The target is the Cupin 2 conserved barrel domain protein from Odoribacter.

Target sequence: MKPENIFAQIAEAGEEEQFDLLFKSPNCRIDRIVSSGHSSPKGFWYDQENDEFILLIQGEATLEFEDRKVTLKKGDYLHIPKNCKHRLDSTSIEPVCVWLCVFDIE

Starting nanobody, numbered sequentially along the chain: EVQLVESGGGLVQPGRSLTLSCAASGFSSSIKYVGWYRQAPGKQRELVAAILLGMIGYADSVKGRFTISRDNAKNSIYLQMNSLRPEDTALYYCAAGRTPFSKYLYWGQGTQVTVSS

Backbone model:
Amino acid sequence: MKPENIFAQIAEAGEEEQFDLLFKSPNCRIDRIVSSGHSSPKGFWYDQENDEFILLIQGEATLEFEDRKVTLKKGDYLHIPKNCKHRLDSTSIEPVCVWLCVFDIE
Amino acid sequence: EVQLVESGGGLVQPGRSLTLSCAASGFSSSIKYVGWYRQAPGKQRELVAAILLGMIGYADSVKGRFTISRDNAKNSIYLQMNSLRPEDTALYYCAAGRTPFSKYLYWGQGTQVTVSS
């Protein structure tokens, strides 16, 4: 087995987010997400049926919940419970945001 | 080659239900996003519901009435539409891509939903 690096192959031309599967098991999915200036469309909310753990490895971002906005900085992590509505309010462009996302799978 | 074919549209009365289906083929592992969009006459196409990896999202206008689902065994994406209103009248499109912000989303041809008495 060979180590891989979460900062590898980050595209500078990023007009779109990058999504990479890092690990999958019957009960768990781990993804890297790279965001650069991306946000959710106005009035659009994610409401997932799985618990999610997010870690912002690089950059700054704001998430919006129904009752508040939460700003994350490098190294911040957050548990988003299942059925907790949220949307991506903003992501930094320089540096780009690099996320590790862990989903609980049934 | 990615292909998306919608079905299930039709004329229905307000308050009734419809289920739209999108038969998908040719998906590569890079396709992480599937969504339903609609375009009413004289309006811009709008995102209605989407699945991105493990995340499901809805537009506020359909919250509580529409449900998106995916059956990987059948390579199909569904939109259950309940409590239909005249303002839901539109051409409904299935779309797929790497993210919702992809310039090169693959699109189906659309299926018409008309809600009127």
């Amino acid at each position: 087995m060979k180590p891989e690096n979460i900062f590898a192959q980050i595209a500078e031309a990023g007009e779109e987010e990058q999504f990479d599967l890092l690990f999958k098991s019957p009960n768990c999915r781990i993804d890297r997400i790279v965001s650069s200036g991306h946000s959710s469309p106005k009035g659009f909310w994610y409401d997932q049926e799985n618990d999610e753990f997010i870690l912002l490895i690089q950059g700054e971002a704001t998430l919006e919940f129904e009752d508040r906005k939460v700003t994350l900085k490098k190294g911040d992590y957050l548990h988003i419970p299942k059925n907790c509505k949220h949307r991506l309010d903003s992501t930094s462009i320089e540096p780009v945001c690099v996320w590790l996302c862990v989903f609980d799978i049934e | 080659e990615v292909q998306l074919v919608e079905s299930g549209g039709g004329l229905v009365q307000p308050g009734r239900s419809l289920t739209l289906s999108c038969a998908a083929s040719g998906f590569s592992s890079s396709i992480k996003y599937v969504g339903w969009y609609r375009q009413a006459p004289g309006k811009q196409r709008e995102l209605v519901a989407a699945i991105l990896l493990g995340m499901i999202g809805y537009a506020d206008s359909v919250k509580g009435r529409f449900t998106i689902s995916r059956d990987n065994a059948k390579n199909s994406i569904y939109l259950q539409m309940n409590s239909l209103r005249p303002e839901d009248t539109a051409l409904y499109y299935c779309a797929a891509g790497r993210t919702p912000f992809s310039k090169y989303l693959y699109w189906g041809q659309g299926t018409q939903v008309t809600v009127s008495s």

All structures and binding outcomes here are computed rather than measured, and could be mistaken.

## Step 1: Gly57 and the middle of CDR3

In the binder, Gly57 grazes the target strand from Phe44 to Asp47, and Pro100 grazes target Tyr46. Binder Thr99 rests against target Glu17 and Phe19, and Phe101 against Glu17, His38 and Ser39. Would a variant with G57N, T99G, P100R and F101Y bind better or worse than the start?

Worse, by prediction. It cannot be placed reliably on the target, and no single replacement can be blamed. The start remains the running best.

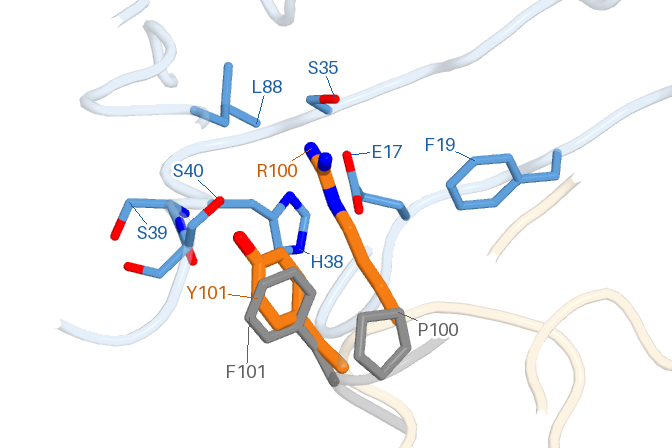
F101Y and P100R, laid onto the earlier pose near target Glu17, Phe19 and His38, with old side chains gray, new ones orange and target residues blue. These views use one predicted model apiece and draw its polar contacts as dashes; some don't hold up in repeat predictions, and the text doesn't count them.

## Step 2: Lys103

Binder Lys103, in CDR3, forms a salt bridge with target Glu15. Is predicted binding lower or higher after K103Y?

Lower, with no dependable pose. Neutral tyrosine cannot replace the charge pair, which probably helps secure the loop. Lys103 stays.

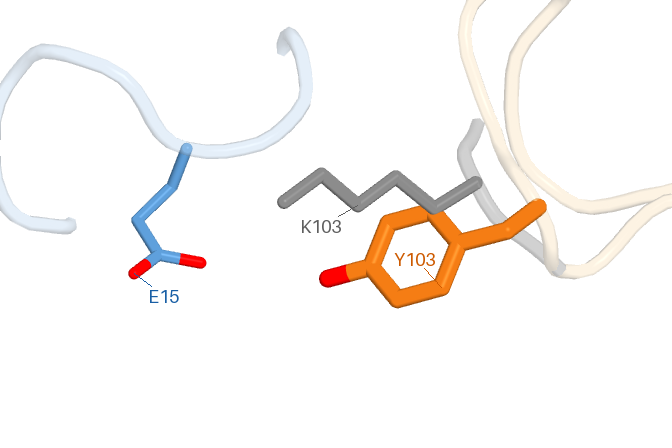
K103Y beside target Glu15.

## Step 3: CDR1 and CDR2

Target Phe19 meets binder Leu52 and, faintly, Lys32. Next to Gly57, binder Tyr58 makes a backbone hydrogen bond with target Trp45. Would K32S, L52V, G57F and Y58P make a stronger or weaker binder?

Weaker, as modelled, and its placement is uncertain. Proline lacks an amide hydrogen and may disrupt the backbone pairing, though any of the replacements could contribute. None is kept.

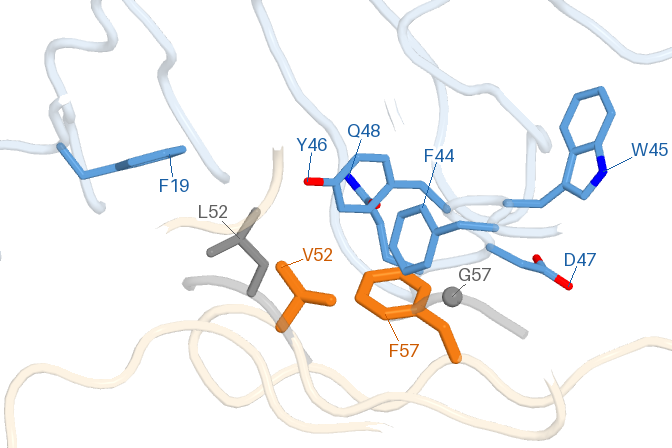
G57F and L52V near target Phe19 and Phe44 through Gln48.

## Step 4: Gly57 with Arg98, Thr99 and Phe101

Binder Arg98 brushes target Glu16 and Phe19, Thr99 and Phe101 both meet target Glu17, and Gly57 skims the target strand. With G57N, R98E, T99G and F101Y, would the complex be more or less stable?

Less stable, by prediction, and the set is dropped. There is no reliable pose to explain why. The replacements shared with step 1 are suspects, but their effects are not separated.

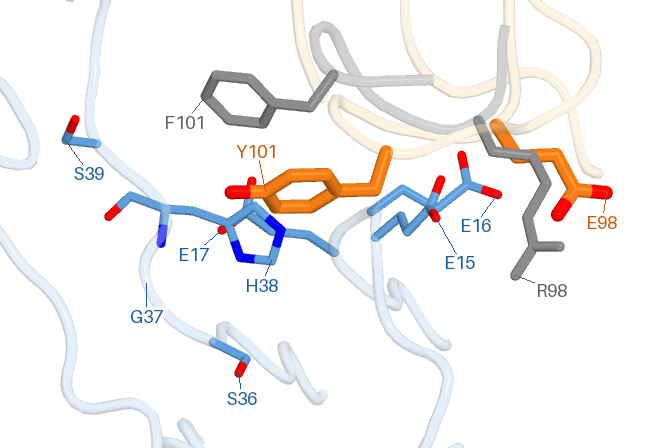
F101Y and R98E, laid onto the earlier pose near target Glu15, Glu16, Glu17 and His38.

## Step 5: Aspartate at 57

Binder Gly57 sits between Ile56 and Tyr58, whose backbones bond to target Asp47 and Trp45. Is G57D better, worse or the same for predicted binding?

Worse, and no clear pose emerges. A side chain may crowd the paired backbones, and an acidic one could also repel target Asp47. Glycine stays.

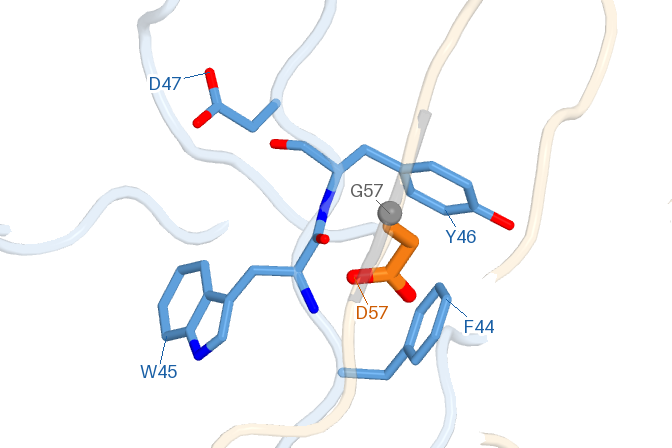
G57D, laid onto the earlier pose beside target Phe44 through Asp47.

## Step 6: CDR2 and the basic residues of CDR3

Binder Leu53 leans on target Phe19, Lys103 pairs with target Glu15, and Gly57 and Arg98 make only glancing contacts. Is binding gained or reduced with L53T, G57Y, R98K and K103N?

Reduced, in the prediction, with the pose unresolved. Losing Gly57 or Lys103 is unfavorable in the single replacements above, so both may matter here. The running best stands.

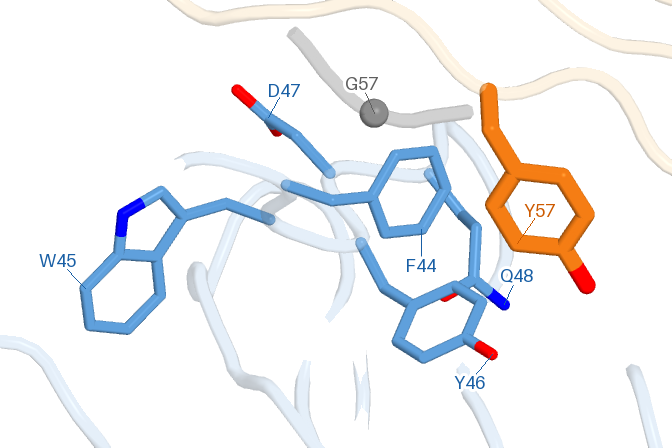
G57Y beside target Phe44 through Gln48.

## Step 7: Gly54

Binder Gly54, in CDR2, only just reaches target Asn50. Would the G54I variant bind better or worse than the running best?

Far better, by prediction. Ile54 lies against target Arg29, Asn50 and Phe103. Its branched hydrocarbon probably fills space that glycine leaves empty, covering part of the aromatic ring. G54I is carried forward.

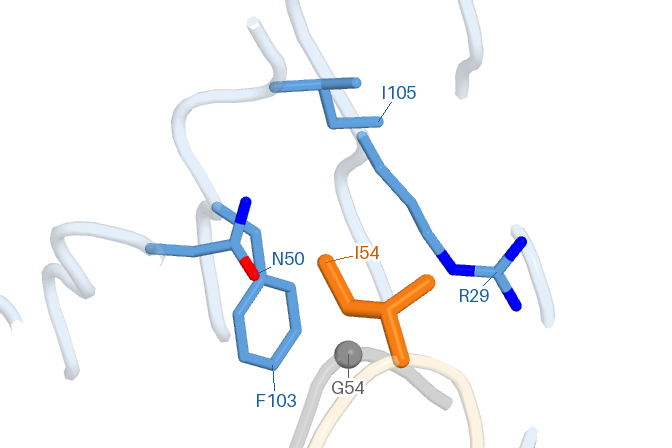
G54I among target Arg29, Asn50, Phe103 and Ile105.

## Step 8: Proline at 57

Binder Gly57 still skims target Phe44 through Asp47. Is predicted binding lower or higher after G57P?

Much lower, without a trustworthy pose, so the replacement is discarded. Proline is uncharged, which suggests that its problem, and perhaps aspartate's, is limited room or a backbone shape best suited to glycine.

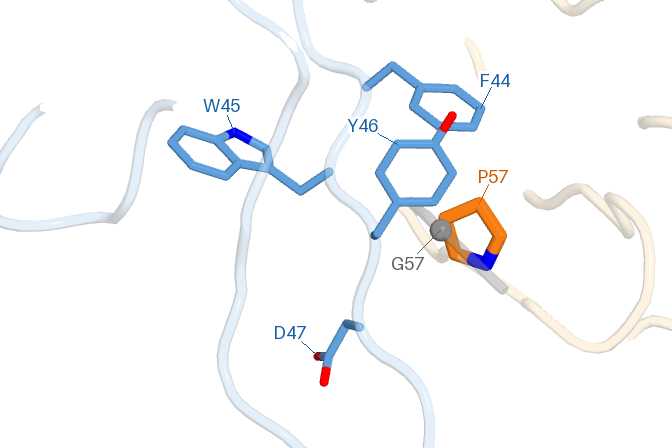
G57P alongside target Phe44 through Asp47.

## Step 9: Phe101

The ring of binder Phe101 lies against target Glu17 and His38. Would F101E make a stronger or weaker binder?

Stronger, as modelled. Glu101 stays against target His38 and adds a hydrogen bond to it. Elsewhere, binder Met55 gains contact with target Gln48, and Pro100 with target Phe19. A polar side chain seems to suit this spot and may let the loops settle closer. F101E is kept.

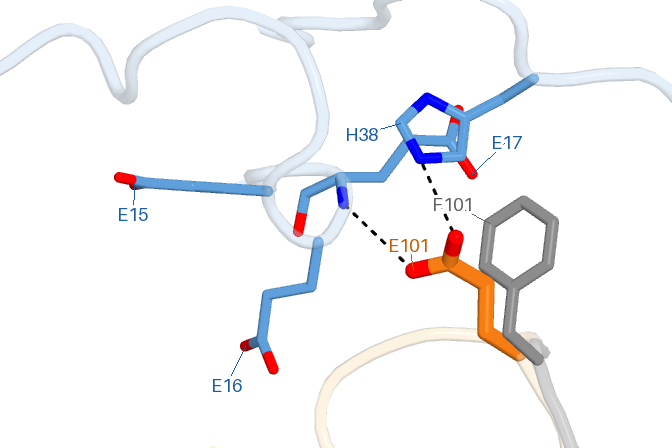
F101E near target His38 and Glu15 through Glu17.

## Step 10: Tyr104

Binder Tyr104, in CDR3, rests on target Glu16. With Y104H, would the complex be more or less stable?

Less stable, by prediction. His104 hardly reaches Glu16, suggesting that the larger ring provides useful coverage. Tyrosine stays.

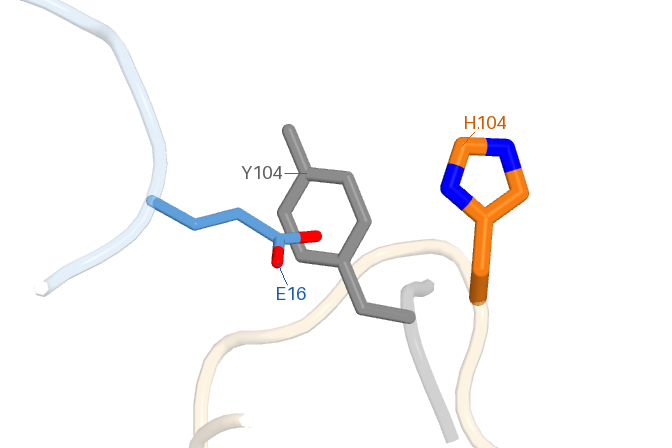
Y104H beside target Glu16.

## Step 11: Ile56 and Arg98

Binder Ile56 pairs its backbone with target Asp47, while Arg98 now forms a salt bridge with target Glu16. Is the variant with I56T and R98D better, worse or the same for predicted binding?

Better, and both are carried forward. Thr56 keeps the backbone bond. Asp98 gives up the salt bridge and merely brushes target Glu17 and Phe19, but binder Lys32 and Thr99 gain hydrogen bonds to the target backbone at Phe19 and Glu17, respectively. These may outweigh the loss, though neither replacement can be credited alone.

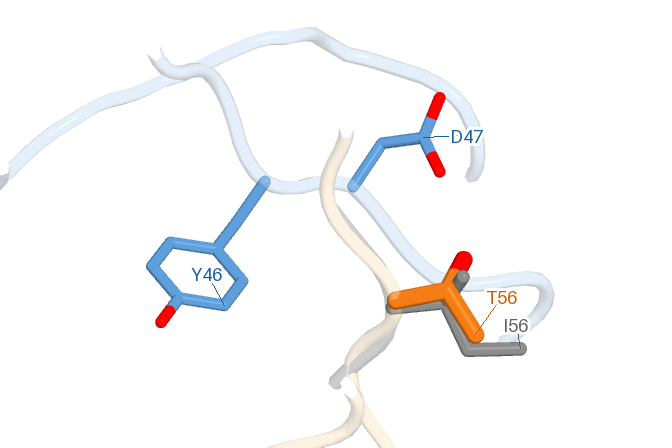
I56T beside target Tyr46 and Asp47.

## Step 12: Tyr33

Binder Tyr33, in CDR1, has only faint contact with target Tyr46. Is predicted binding gained or reduced with Y33F?

Greatly reduced. Phe33 has no consistent target contact. Despite some new contacts elsewhere, binder Lys32 loses its bond to target Phe19, Met55 leaves target Gln48, and Thr99 leaves target Glu16, which the similarly charged Asp98 now approaches. The hydroxyl may help organize the binding loops. Tyr33 stays.

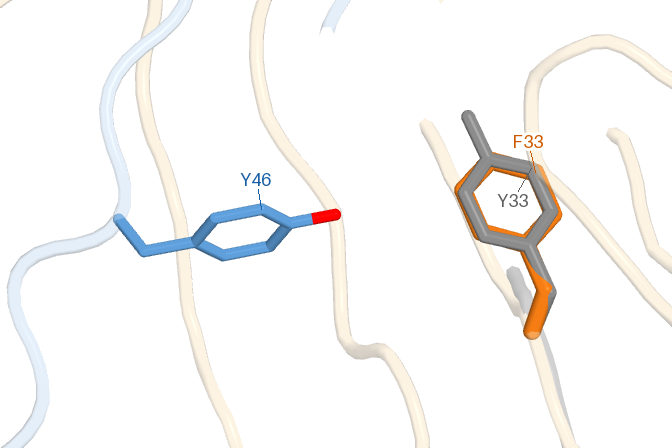
Y33F near target Tyr46.

## Step 13: Positions 54, 57, 100 and 101

Binder Ile54 contacts target Asn50 and Phe103, Gly57 grazes the target strand, and Pro100 meets target Phe19. Binder Glu101 touches target His38 and bonds to the backbone of Glu17, close to its negative charge. Would I54H, G57N, P100L and E101K together bind better or worse than the running best?

Far worse, by prediction, with no settled pose. This fits the other Gly57 replacements, although the accompanying changes may also hurt. None is kept.

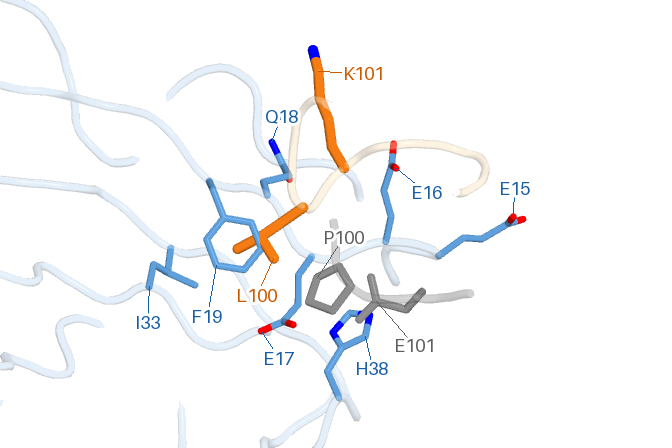
E101K and P100L, laid onto the earlier pose near target Glu17, Phe19 and His38.

## Step 14: Positions 53, 55, 57 and 99

Binder Leu53 contacts target Phe19 and Asp31, and Met55 contacts target Tyr46, Gln48 and Phe103. Gly57 borders the target strand, while Thr99 touches target Glu16 and bonds to the Glu17 backbone. Is predicted binding lower or higher after L53I, M55P, G57R and T99V?

Much lower, and the variant, which cannot be placed reliably, is dropped. Proline and bulky arginine on either side of binder Thr56 plausibly disturb its backbone pairing, but no cause is isolated.

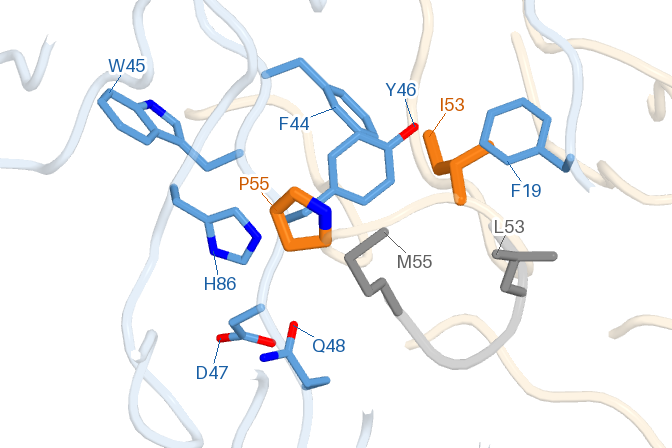
M55P and L53I, laid onto the earlier pose near target Phe19, Tyr46 and Gln48.

## Step 15: Asp98 and Pro100

Binder Asp98 brushes target Glu17 and Phe19, and Pro100 sits against that same phenylalanine. Would D98R and P100R make a stronger or weaker binder?

Neither; predicted binding is comparable to before. Arg98 and Arg100 form salt bridges with target Glu16 and Glu17, respectively, and Glu101 bonds to target His38. However, binder Lys32 loses its bond to target Phe19, and Leu53 its contact with target Asp31. Gains and losses appear to cancel, and the running best is unchanged.

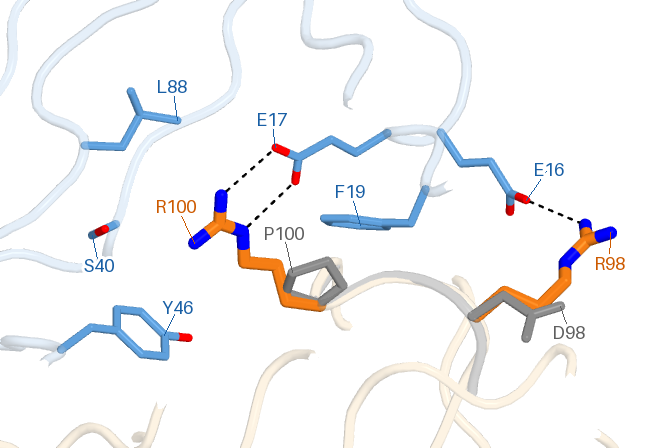
P100R and D98R near target Glu16, Glu17 and Phe19.

## Step 16: Ile54 and CDR3

Binder Ile54 meets target Asn50 and Phe103. Asp98 lightly touches the target loop at Glu17, where Thr99 and Glu101 bond to the backbone. With I54V, D98R, T99S and E101D, would the complex be more or less stable?

More stable, as computed, and all are carried forward. Val54 retains target Phe103, and Arg98 forms a salt bridge with target Glu16. Ser99 hydrogen-bonds to that glutamate while nestling against it, Glu17 and Phe19. Asp101 only grazes Glu16, and binder Lys32 loses its backbone bond. A better fit to the acidic loop may explain the gain, but the credit cannot be divided.

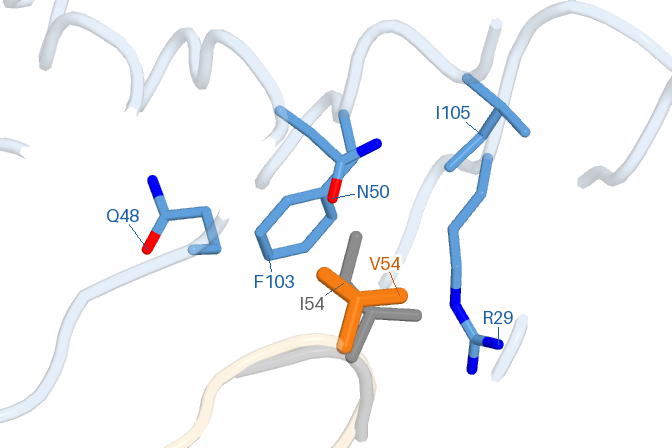
I54V near target Arg29, Asn50 and Phe103.

## Step 17: CDR2 and Pro100

Binder Leu53 contacts target Phe19, Asp31 and Phe103. Val54 shares Phe103, Pro100 shares Phe19, and Thr56 pairs with the target backbone at Asp47. Is the variant with L53W, V54T, T56R and P100W better, worse or the same for predicted binding?

Worse, so it is set aside. Trp53 hydrogen-bonds to target Asp31, and Arg56 adds a salt bridge with target Glu49. Thr54 moves to target Arg29, and Trp100 to target Pro41. The contacts do not clearly explain the decline, though positions 53 and 54 both leave target Phe103.

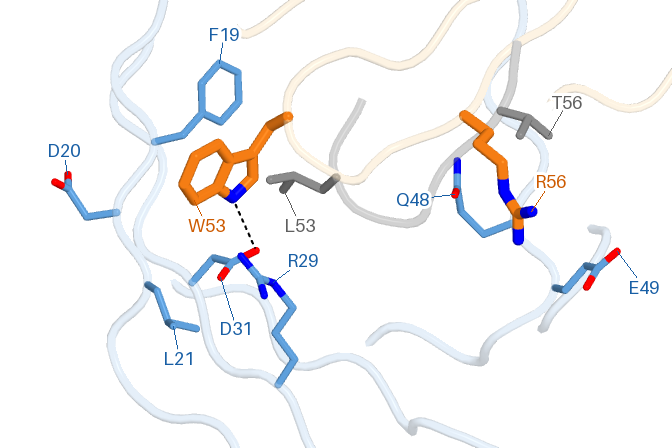
L53W and T56R near target Phe19, Asp31, Gln48 and Glu49.

## Step 18: Ala50 and Tyr58

Binder Ala50 sits against target Phe44, and Tyr58 pairs its backbone with target Trp45. Is predicted binding gained or reduced with A50W and Y58T?

Greatly reduced. Trp50 reaches target Phe44 and Tyr46, but the pose shifts and Thr58 has no lasting contact. Binder Asp60 loses its bonds to target Gly43 and Trp45, instead pairing with Lys85 near the acidic Glu66. The large ring may pry the paired strands apart, although Y58T could also contribute. Neither is kept.

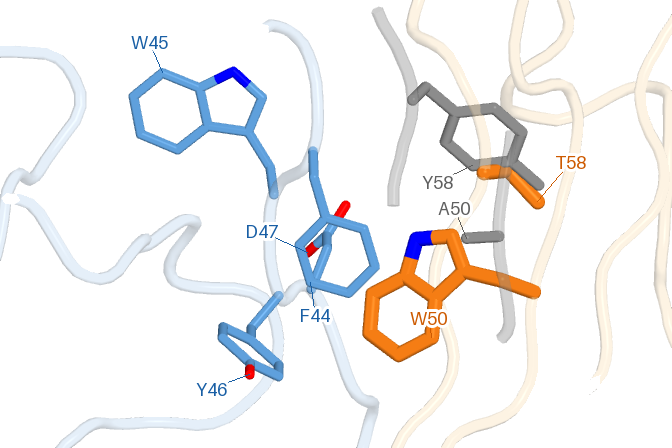
A50W and Y58T beside target Phe44 through Asp47.

## Step 19: Met55 and Ser99

Binder Met55 lies against target Tyr46 and Gln48, while Ser99 bonds to target Glu16 and touches Glu17 and Phe19. Would the variant with M55H and S99G bind better or worse than the running best?

Far worse, by prediction. His55 adds contact with target Phe103 and hydrogen bonds to Gln48, Glu52 and His86, but Gly99 scarcely meets the target, and binder Asp60 loses its bond to target Trp45. Burying polar histidine may cost more than its bonds repay, or glycine may loosen CDR3. Both are dropped.

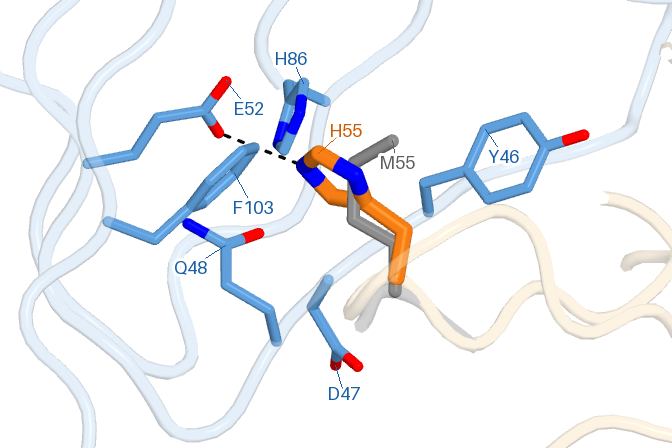
M55H among target Tyr46, Gln48, Glu52, His86 and Phe103.

## What this target wants from a binder

The best design overall comes from step 16 and is predicted to bind far better than the start. Its net replacements are G54V, I56T, T99S and F101D.

Final sequence: EVQLVESGGGLVQPGRSLTLSCAASGFSSSIKYVGWYRQAPGKQRELVAAILLVMTGYADSVKGRFTISRDNAKNSIYLQMNSLRPEDTALYYCAAGRSPDSKYLYWGQGTQVTVSS

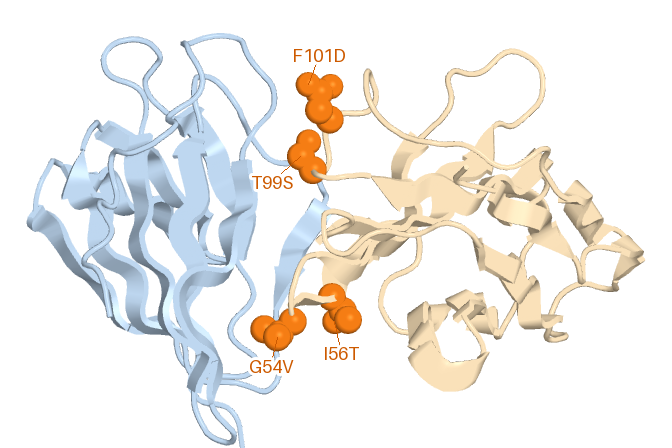
The final complex, with the target pale blue, the binder pale orange and the side chains that differ from the start as orange spheres.

The predictions favor a binder whose backbone pairs with the target's, joining binder Thr56, Tyr58 and Asp60 to target Asp47, Trp45 and Gly43. They favor glycine at 57, since every variant replacing it fares worse, and probably a small residue at 50, against target Phe44.

Nearby, they favor moderately sized nonpolar side chains: binder Leu52 and Leu53 on target Phe19, Met55 on target Tyr46, and valine or isoleucine at 54 on target Phe103. Filling position 54 gives the largest predicted gain from a single replacement.

At the target's acidic loop, the favored CDR3 has Arg98, Ser99 and Tyr104 around target Glu16, retains Lys103, and carries an acidic residue instead of phenylalanine at 101. Additional salt bridges do not guarantee a predicted gain.

The predictions argue against removing the hydroxyl of binder Tyr33 or shrinking Tyr104. Less certainly, because those replacements come in groups, they also disfavor proline or tryptophan at the other CDR2 positions tried, and glycine at 99. New contacts appear to be worth little when they disturb the backbone pairing or the fit against the target's aromatic residues.